# An antibody Fv against excinuclease ABC subunit C

Our antibody covers a largely helical surface of excinuclease ABC subunit C. Its heavy chain (HC) meets a cluster of arginines and a hydrophobic patch, while its light chain (LC) lies along a charged helix and the loop beyond.

Here is the target: MYYVYMLTNQHNTVLYIGVTNNIMRRLQEHRRGEGRAFTAQYKLTKVVYLETSESIMAAIEREKQLKHWSRTKKDALINAKNPQWKDLSLQW

And here is our starting binder: VH: EVQLVQSGAEVKKPGASVKVSCKASGYTNSYSLSHWVRQAPGQGLEWIGGIDPESGETFYRRKFQGRVTMTADTSTSTVYMELSSLRSEDTAVYYCARTNFEGGYYLDYWGQGTLVTVSS VL: DVQVTQSPSSLSASVGDRVTITCRSSQSIEYDEGYYELSWYLHKPGKAPQLLIYEVSNRASGVPDRFSGSGSGTDFTLTISSLQPEDFATYYCQQLYDGQYTFGQGTKVEIK

Predicted starting complex, target first:
């Protein structure tokens, strides 16, 4: 199982998009500042969007697509499933 | 820095199988894919497939489905590629390569190559 | 399957020359909004391939400024602005599309 996810800060001002095969481990890495320099610098630790895939190559292609969407298109996707921009990891 | 070290050259007969290993050392991140690419004599590079070493999930080029098996041993940081039902056209240098977790799905680290010779 | 073809298959050039290599895909490999997973590699006999350019135009770490990439749709170009002695090698484009990695057949750059 593979995950395409979006992280943001507490003010919802910056988005990061990633792919992982273990969302819990990857999120803990981001929270410890060990995921990416970018997510550590901007304190991107709130998961606001999650998709699953059984295919790693489909997940990669989806991540590349989403990464290059305008902010408006990303917001629309998040708003459709998580209109309150809650941290989805709080149910994990 | 990631270093990828492959097993040594192999000589095989048609119909046999070969299993090549690729051991990673140095930098390891939470998301990295291992790939196998070959170059037959006088030919270009040809992608075979890959594996997520952490989950064991594989993705093969359609041409090789049914003949290739990739596995991983996380305790030794080693991936394996096994190619069965060998033919003379499978003679090639076989490279392992890694996708850098942080940007891309391009192949930024490569092993030294393993020559596999298939001859009767 | 999406095929990719390089041209020329070989060329002869002198140190200091500008070299242009093209890569053409059999169909568009565009993701949304003008994004392409297309890369260029350098390969010398007896050595592993080396990444030069990723995502059409981005130089990999440590790659000199004389290497540049461009293109869109089905047509992509690697340019070496001033060829150096260490640049004599075979060059490959590589695309990722529909879950498949595909290499071009290669372009051999030889000393004149």
């Amino acid at each position: 199982m593979y995950y395409v996810y979006m992280l943001t800060n507490q003010h919802n001002t910056v988005l990061y998009i990633g792919v992982t095969n273990n969302i819990m481990r990857r999120l803990q890495e981001h929270r410890r500042g060990e995921g990416r320099a970018f997510t550590a610098q901007y304190k991107l630790t709130k998961v606001v969007y999650l998709e699953t895939s059984e295919s790693i190559m489909a997940a990669i292609e989806r991540e590349k697509q989403l990464k290059h969407w305008s902010r408006t298109k990303k917001d629309a996707l998040i708003n459709a499933k998580n209109p309150q921009w809650k941290d989805l990891s709080l149910q994990w | 820095e990631v270093q990828l070290v492959q097993s040594g050259a192999e000589v095989k007969k048609p119909g046999a199988s070969v299993k090549v290993s690729c051991k990673a050392s140095g930098y390891t991140n939470s998301y990295s894919l291992s790939h196998w690419v070959r170059q037959a004599p006088g030919q270009g590079l040809e992608w075979i497939g890959g594996i997520d070493p952490e989950s064991g999930e594989t993705f093969y080029r359609r041409k090789f489905q049914g003949r290739v098996t990739m596995t991983a041993d996380t305790s030794t940081s080693t991936v394996y590629m096994e190619l069965s039902s060998l033919r003379s056209e499978d003679t090639a240098v076989y490279y392992c390569a890694r996708t850098n977790f942080e940007g891309g799905y391009y192949l930024d680290y490569w092993g030294q190559g393993t020559l596999v010779t298939v001859s009767s | 399957d999406v095929q990719v073809t390089q041209s020329p298959s070989s060329l002869s050039a002198s140190v200091g020359d500008r070299v242009t290599i093209t890569c053409r895909s059999s169909q568009s490999i565009e993701y949304d909004e003008g994004y392409y997973e297309l890369s260029w590699y350098l390969h010398k006999p007896g050595k592993a391939p080396q990444l030069l350019i990723y995502e059409v135009s981005n130089r990999a770490s440590g790659v000199p400024d004389r290497f540049s990439g461009s293109g869109s749709g089905t047509d992509f170009t690697l340019t070496i602005s001033s060829l150096q002695p260490e640049d004599f090698a075979t060059y490959y484009c590589q695309q990722l599309y529909d879950g498949q990695y595909t290499f071009g057949q290669g372009t051999k750059v030889e000393i004149k």

Structures and outcomes alike are computed, so every change in binding is a prediction, not a measurement. Numbering runs sequentially along each chain. We compare each variant with the template, the best design so far.

## 1. HC G103->Q + LC E37->D

Against this target, the HC G103->Q + LC E37->D variant is predicted to bind far better than the start, and it becomes the template. The glutamine grazes target R36, where glycine had no lasting contact. The shorter LC D37 stops packing against target K64 but keeps the salt bridge. Elsewhere, HC S30 and HC Y31 gain hydrogen bonds to target R25. We cannot credit either substitution alone.

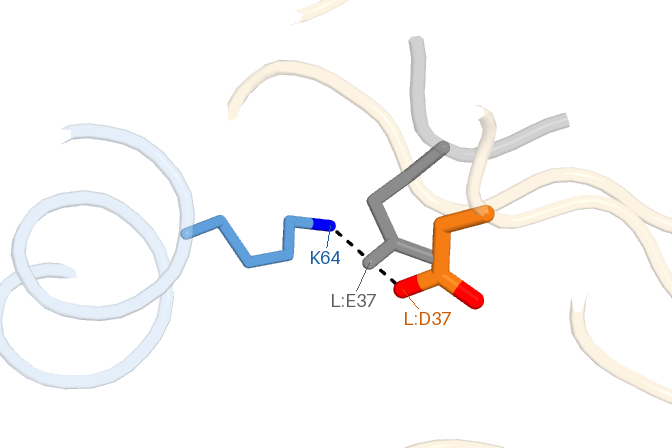
LC E37->D beside target K64, with the old side chain gray, the new one orange and target residues blue. The close-ups each come from a single predicted structure, whose polar contacts are dashed; the text goes by what most predictions agree on, which may be fewer bonds.

## 2. HC Q103->N

Following HC Q103->N, the modelled complex is about equally stable, so the template stays. Asparagine turns the glancing contact with target R36 into a hydrogen bond. However, HC E102 now sits near target E29, and repulsion between the two acids may cancel the benefit.

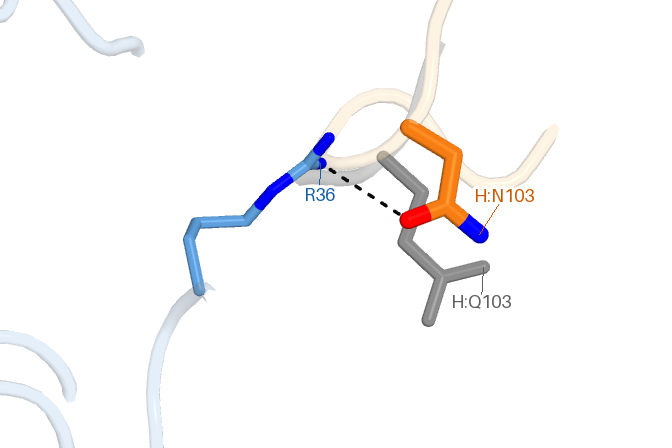
HC Q103->N beside target R36.

## 3. HC Y105->N

We examine binding for HC Y105->N, and the prediction is parity with the template, which we keep. Tyrosine rests against target V19, I60 and K64 and hydrogen-bonds to E63, whereas asparagine only brushes I60 and K64. HC F101 picks up contact with target I60, which may compensate.

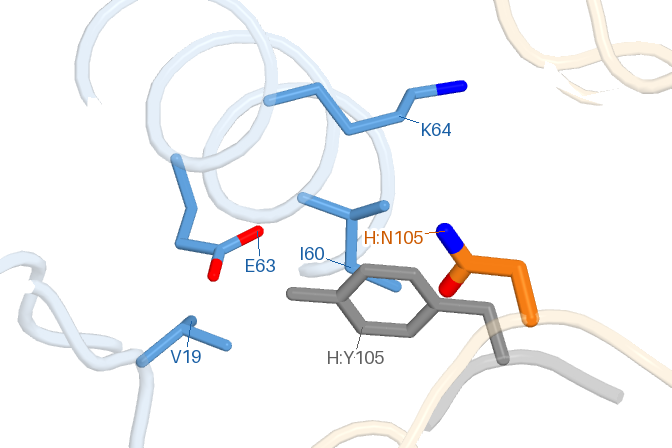
HC Y105->N with target V19, I60, E63 and K64.

## 4. HC E57->Q + LC D32->L

Introduced into the binder, HC E57->Q + LC D32->L compromises predicted affinity. The glutamine loses a hydrogen bond to target Y2 and adds one to the backbone of target E54. The leucine gives up a salt bridge to target K73 and packing against W69, and scarcely reaches H68. Perhaps it offers this polar edge nothing in return, but either substitution could be responsible.

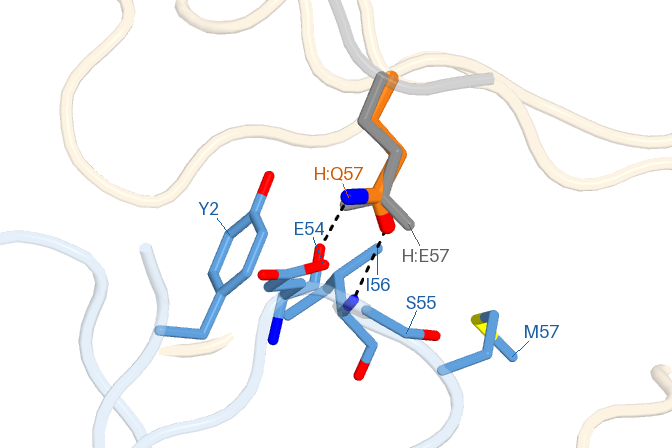
HC E57->Q with target Y2, E54, S55 and I56.

## 5. HC E57->K + HC Q103->G

Consider HC E57->K + HC Q103->G. Relative to the template, computed affinity is sharply lowered. Lysine still touches target Y2, but loses glutamate's hydrogen bonds to that residue and to the target I56 backbone, plausibly because its charged amine cannot accept them. Glycine, like glutamine, only skims target R36, though this reversal may contribute too.

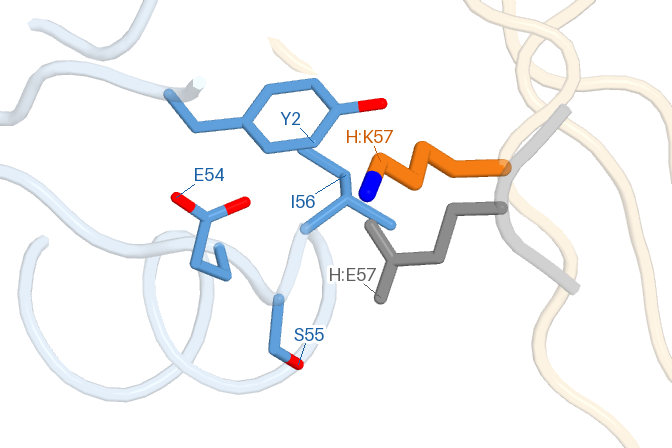
HC E57->K with target Y2, E54, S55 and I56.

## 6. HC L33->I + LC Y31->W

The HC L33->I + LC Y31->W variant is predicted to be a worse binder than the template. Isoleucine preserves the contact with target I56. Tryptophan lies against target E61 and K64 but lacks tyrosine's hydrogen bonds to them, so the missing hydroxyl is a reasonable suspect.

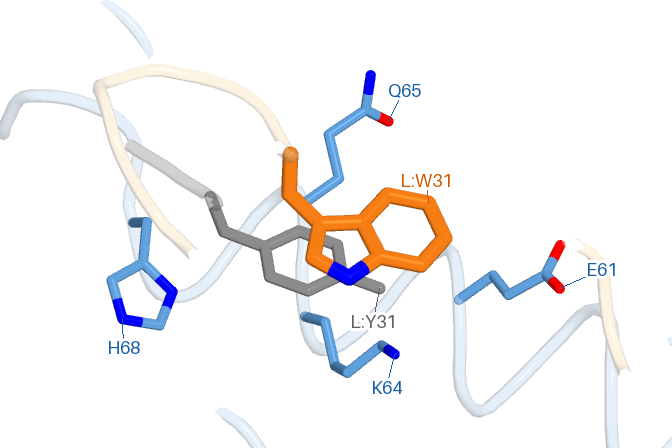
LC Y31->W with target E61, K64, Q65 and H68.

## 7. HC S55->Y

After HC S55->Y, the complex is predicted to be more stable, and this becomes our template. Serine's hydrogen bond to target Y2 gives way to a ring lying against target N21 and a hydrogen bond to N22. HC D52 also gains a hydrogen bond to target N21. Tyrosine's longer reach seems to suit this loop.

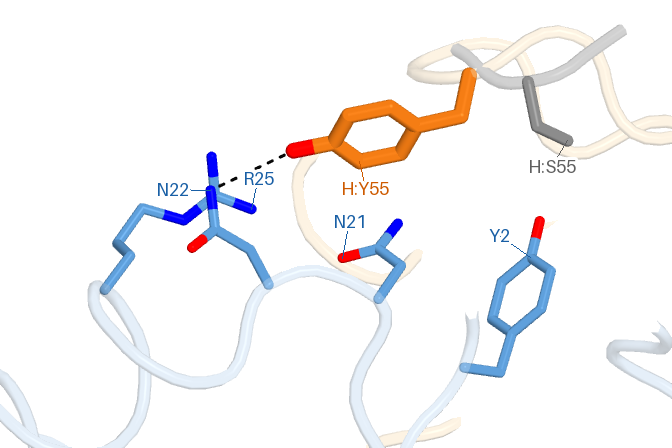
HC S55->Y with target Y2, N21, N22 and R25.

## 8. HC S30->T + LC D32->G

For HC S30->T + LC D32->G, computed binding shows a gain over the template, and we carry both forward. Threonine settles against target R25, which serine hardly touched. Glycine trades the salt bridge to target K73 and packing against H68 and W69 for a backbone hydrogen bond to Q65. Its flexibility may also help LC E33 form a new backbone hydrogen bond with target H68, though the substitutions' shares are unknown.

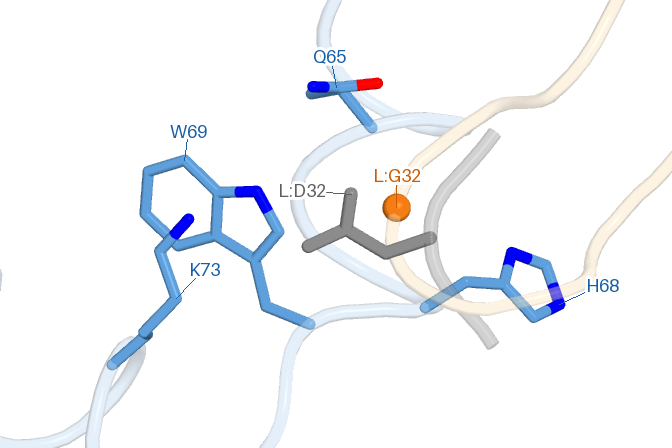
LC D32->G with target Q65, H68, W69 and K73.

## 9. HC E54->T + HC Y55->F

Placed in the template, HC E54->T + HC Y55->F reduces the expected affinity. Threonine loses glutamate's salt bridge to target R25 and its hydrogen bond to N21. Phenylalanine touches target Y2 and N21 but cannot hydrogen-bond to N22. Both remove polar contacts, and either may account for the loss.

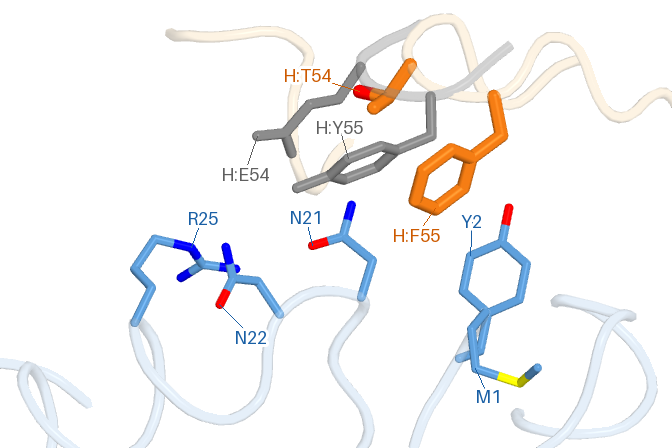
HC E54->T + HC Y55->F with target Y2, N21, N22 and R25.

## 10. LC Y31->K + LC D37->Y

Now take LC Y31->K + LC D37->Y. Predicted affinity falls far below the template's. Lysine forms a salt bridge with target E61 but abandons the ring's contacts with K64 and Q65. LC Y37 touches target K64 without pairing with its charge. Removing that lysine's acidic partner while adding a positive charge nearby is probably costly.

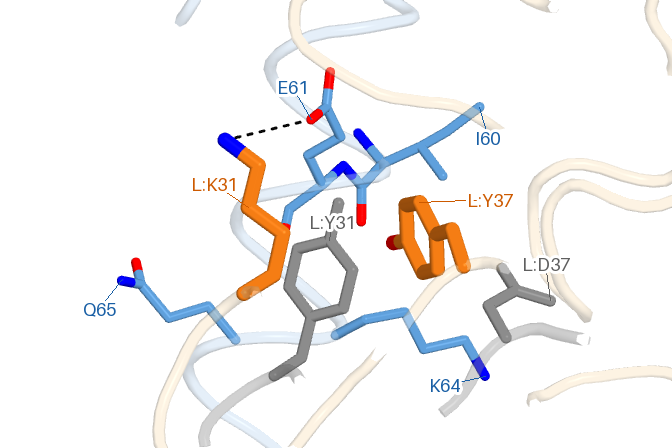
LC Y31->K + LC D37->Y with target I60, E61, K64 and Q65.

## 11. LC E33->D

The LC E33->D variant is modelled as about as good a binder as the template, which stays. The shorter acid loses the backbone hydrogen bond with target H68 and the contact with S70, suggesting that these contribute little.

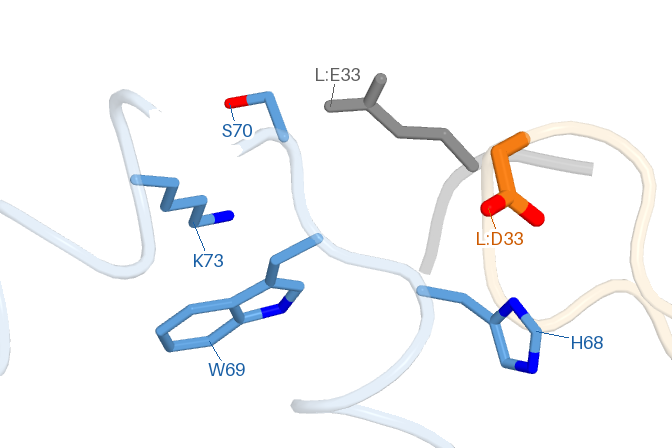
LC E33->D with target H68, W69, S70 and K73.

## 12. HC E54->M + HC F59->L

Following HC E54->M + HC F59->L, the computed complex is much less stable. Methionine cannot form the salt bridge to target R25 and only grazes N21. Leucine keeps contact with target M57 but no longer reaches I56. A charge pair and hydrophobic cover disappear together, and both may matter.

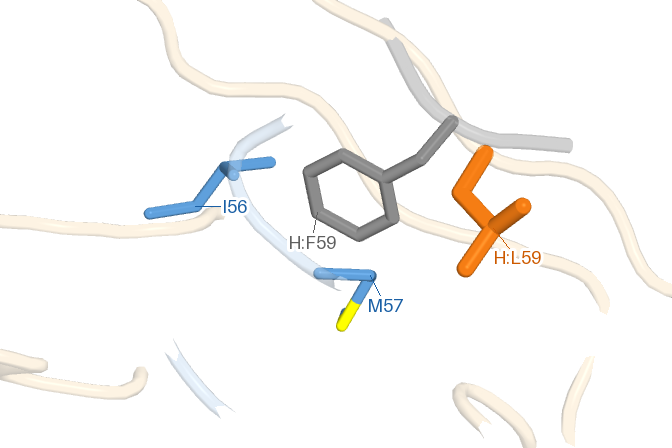
HC F59->L with target I56 and M57.

## 13. HC T30->V + HC L33->Y

When we examine HC T30->V + HC L33->Y, predicted binding shows a large loss. Valine lets go of target R25, while tyrosine touches target M57 as well as I56. The bulkier ring may displace its neighbours, since HC D52 loses its hydrogen bond to target N21 and HC E54 its salt bridge to target R25.

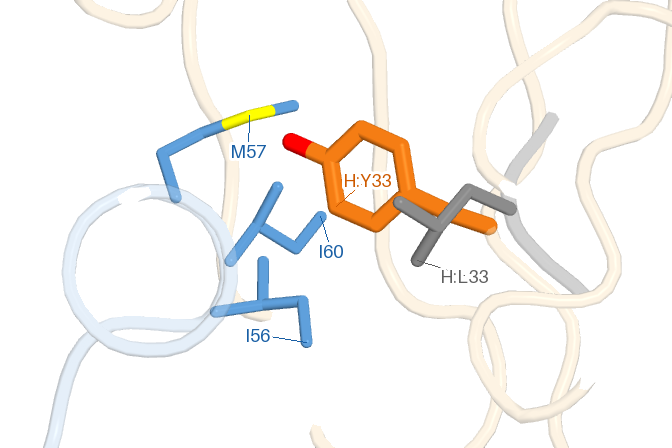
HC L33->Y with target I56, M57 and I60.

## 14. HC E102->W

Introduced alone, HC E102->W weakens predicted affinity. Tryptophan lies against target R26, G35 and R36 and retains the backbone hydrogen bond to R36, but the salt bridge to R26 is gone. Between these arginines, charge appears to be worth more than bulk.

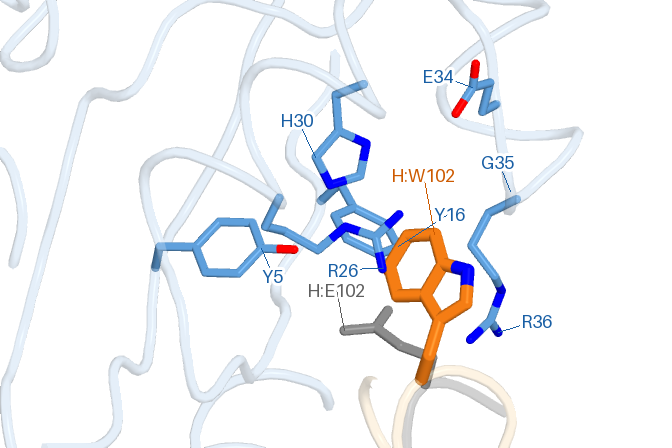
HC E102->W with target residues including R26, G35 and R36.

## 15. LC Y31->N + LC Y101->A

Consider LC Y31->N + LC Y101->A. Expected affinity is lowered relative to the template. Asparagine only brushes target E61 and Q65, losing the hydrogen bond to E61 and the packing against K64. Alanine no longer reaches target M57. The loss of either ring could explain the result.

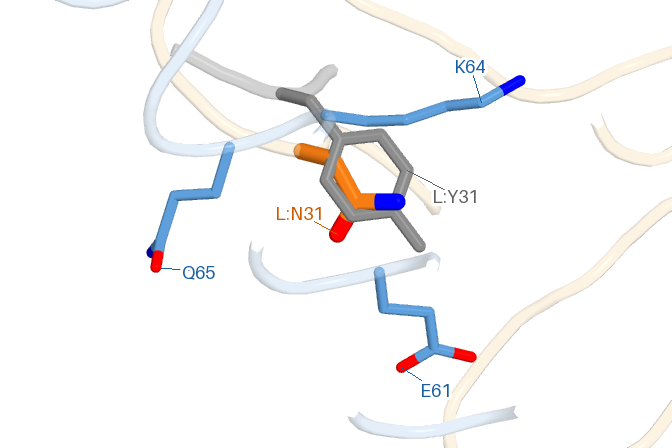
LC Y31->N with target E61, K64 and Q65.

## 16. HC T30->W + LC Y97->R

The HC T30->W + LC Y97->R variant is predicted to bind about as well as the template, so neither substitution is kept. Tryptophan rests against target R25 as threonine did. Arginine, like tyrosine, makes only marginal contact around target E61. Both positions may simply have room to spare.

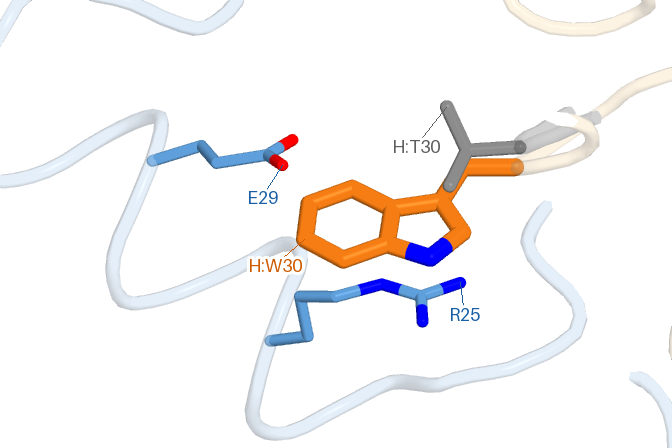
HC T30->W with target R25 and E29.

## What this target asks of a binder

The best design overall is variant 8, predicted to bind far better than the start. It carries HC S30->T + HC S55->Y + HC G103->Q + LC D32->G + LC E37->D.

Its sequence is: VH: EVQLVQSGAEVKKPGASVKVSCKASGYTNTYSLSHWVRQAPGQGLEWIGGIDPEYGETFYRRKFQGRVTMTADTSTSTVYMELSSLRSEDTAVYYCARTNFEQGYYLDYWGQGTLVTVSS VL: DVQVTQSPSSLSASVGDRVTITCRSSQSIEYGEGYYDLSWYLHKPGKAPQLLIYEVSNRASGVPDRFSGSGSGTDFTLTISSLQPEDFATYYCQQLYDGQYTFGQGTKVEIK

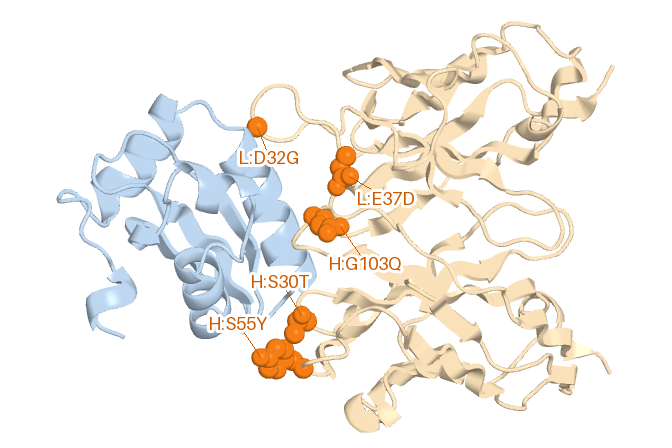
The final complex, with the target pale blue, the binder pale orange and side chains that differ from the start as orange spheres.

The predictions most directly favor an acid at HC 102, facing target R26, and tyrosine at HC 55, against target N21 and N22. Less certainly, because the substitutions come in pairs, they favor glutamate at HC 54 for target R25, aspartate at LC 37 for target K64, and tyrosine at LC 31 for target E61, K64 and Q65. Over target I56 and M57, they prefer HC L33, HC F59 and LC Y101. They also lean toward threonine at HC 30, glutamate at HC 57, an amide at HC 103 and glycine at LC 32, while HC 105, LC 33 and LC 97 tolerate the replacements tried.

They discourage stripping the acidic partners from target R25, R26 and K64, replacing LC Y31, or reshaping the side chains over the hydrophobic patch. On this surface, the predictions favor paired charges and hydrogen-bonding tyrosines around a closely fitted hydrophobic centre.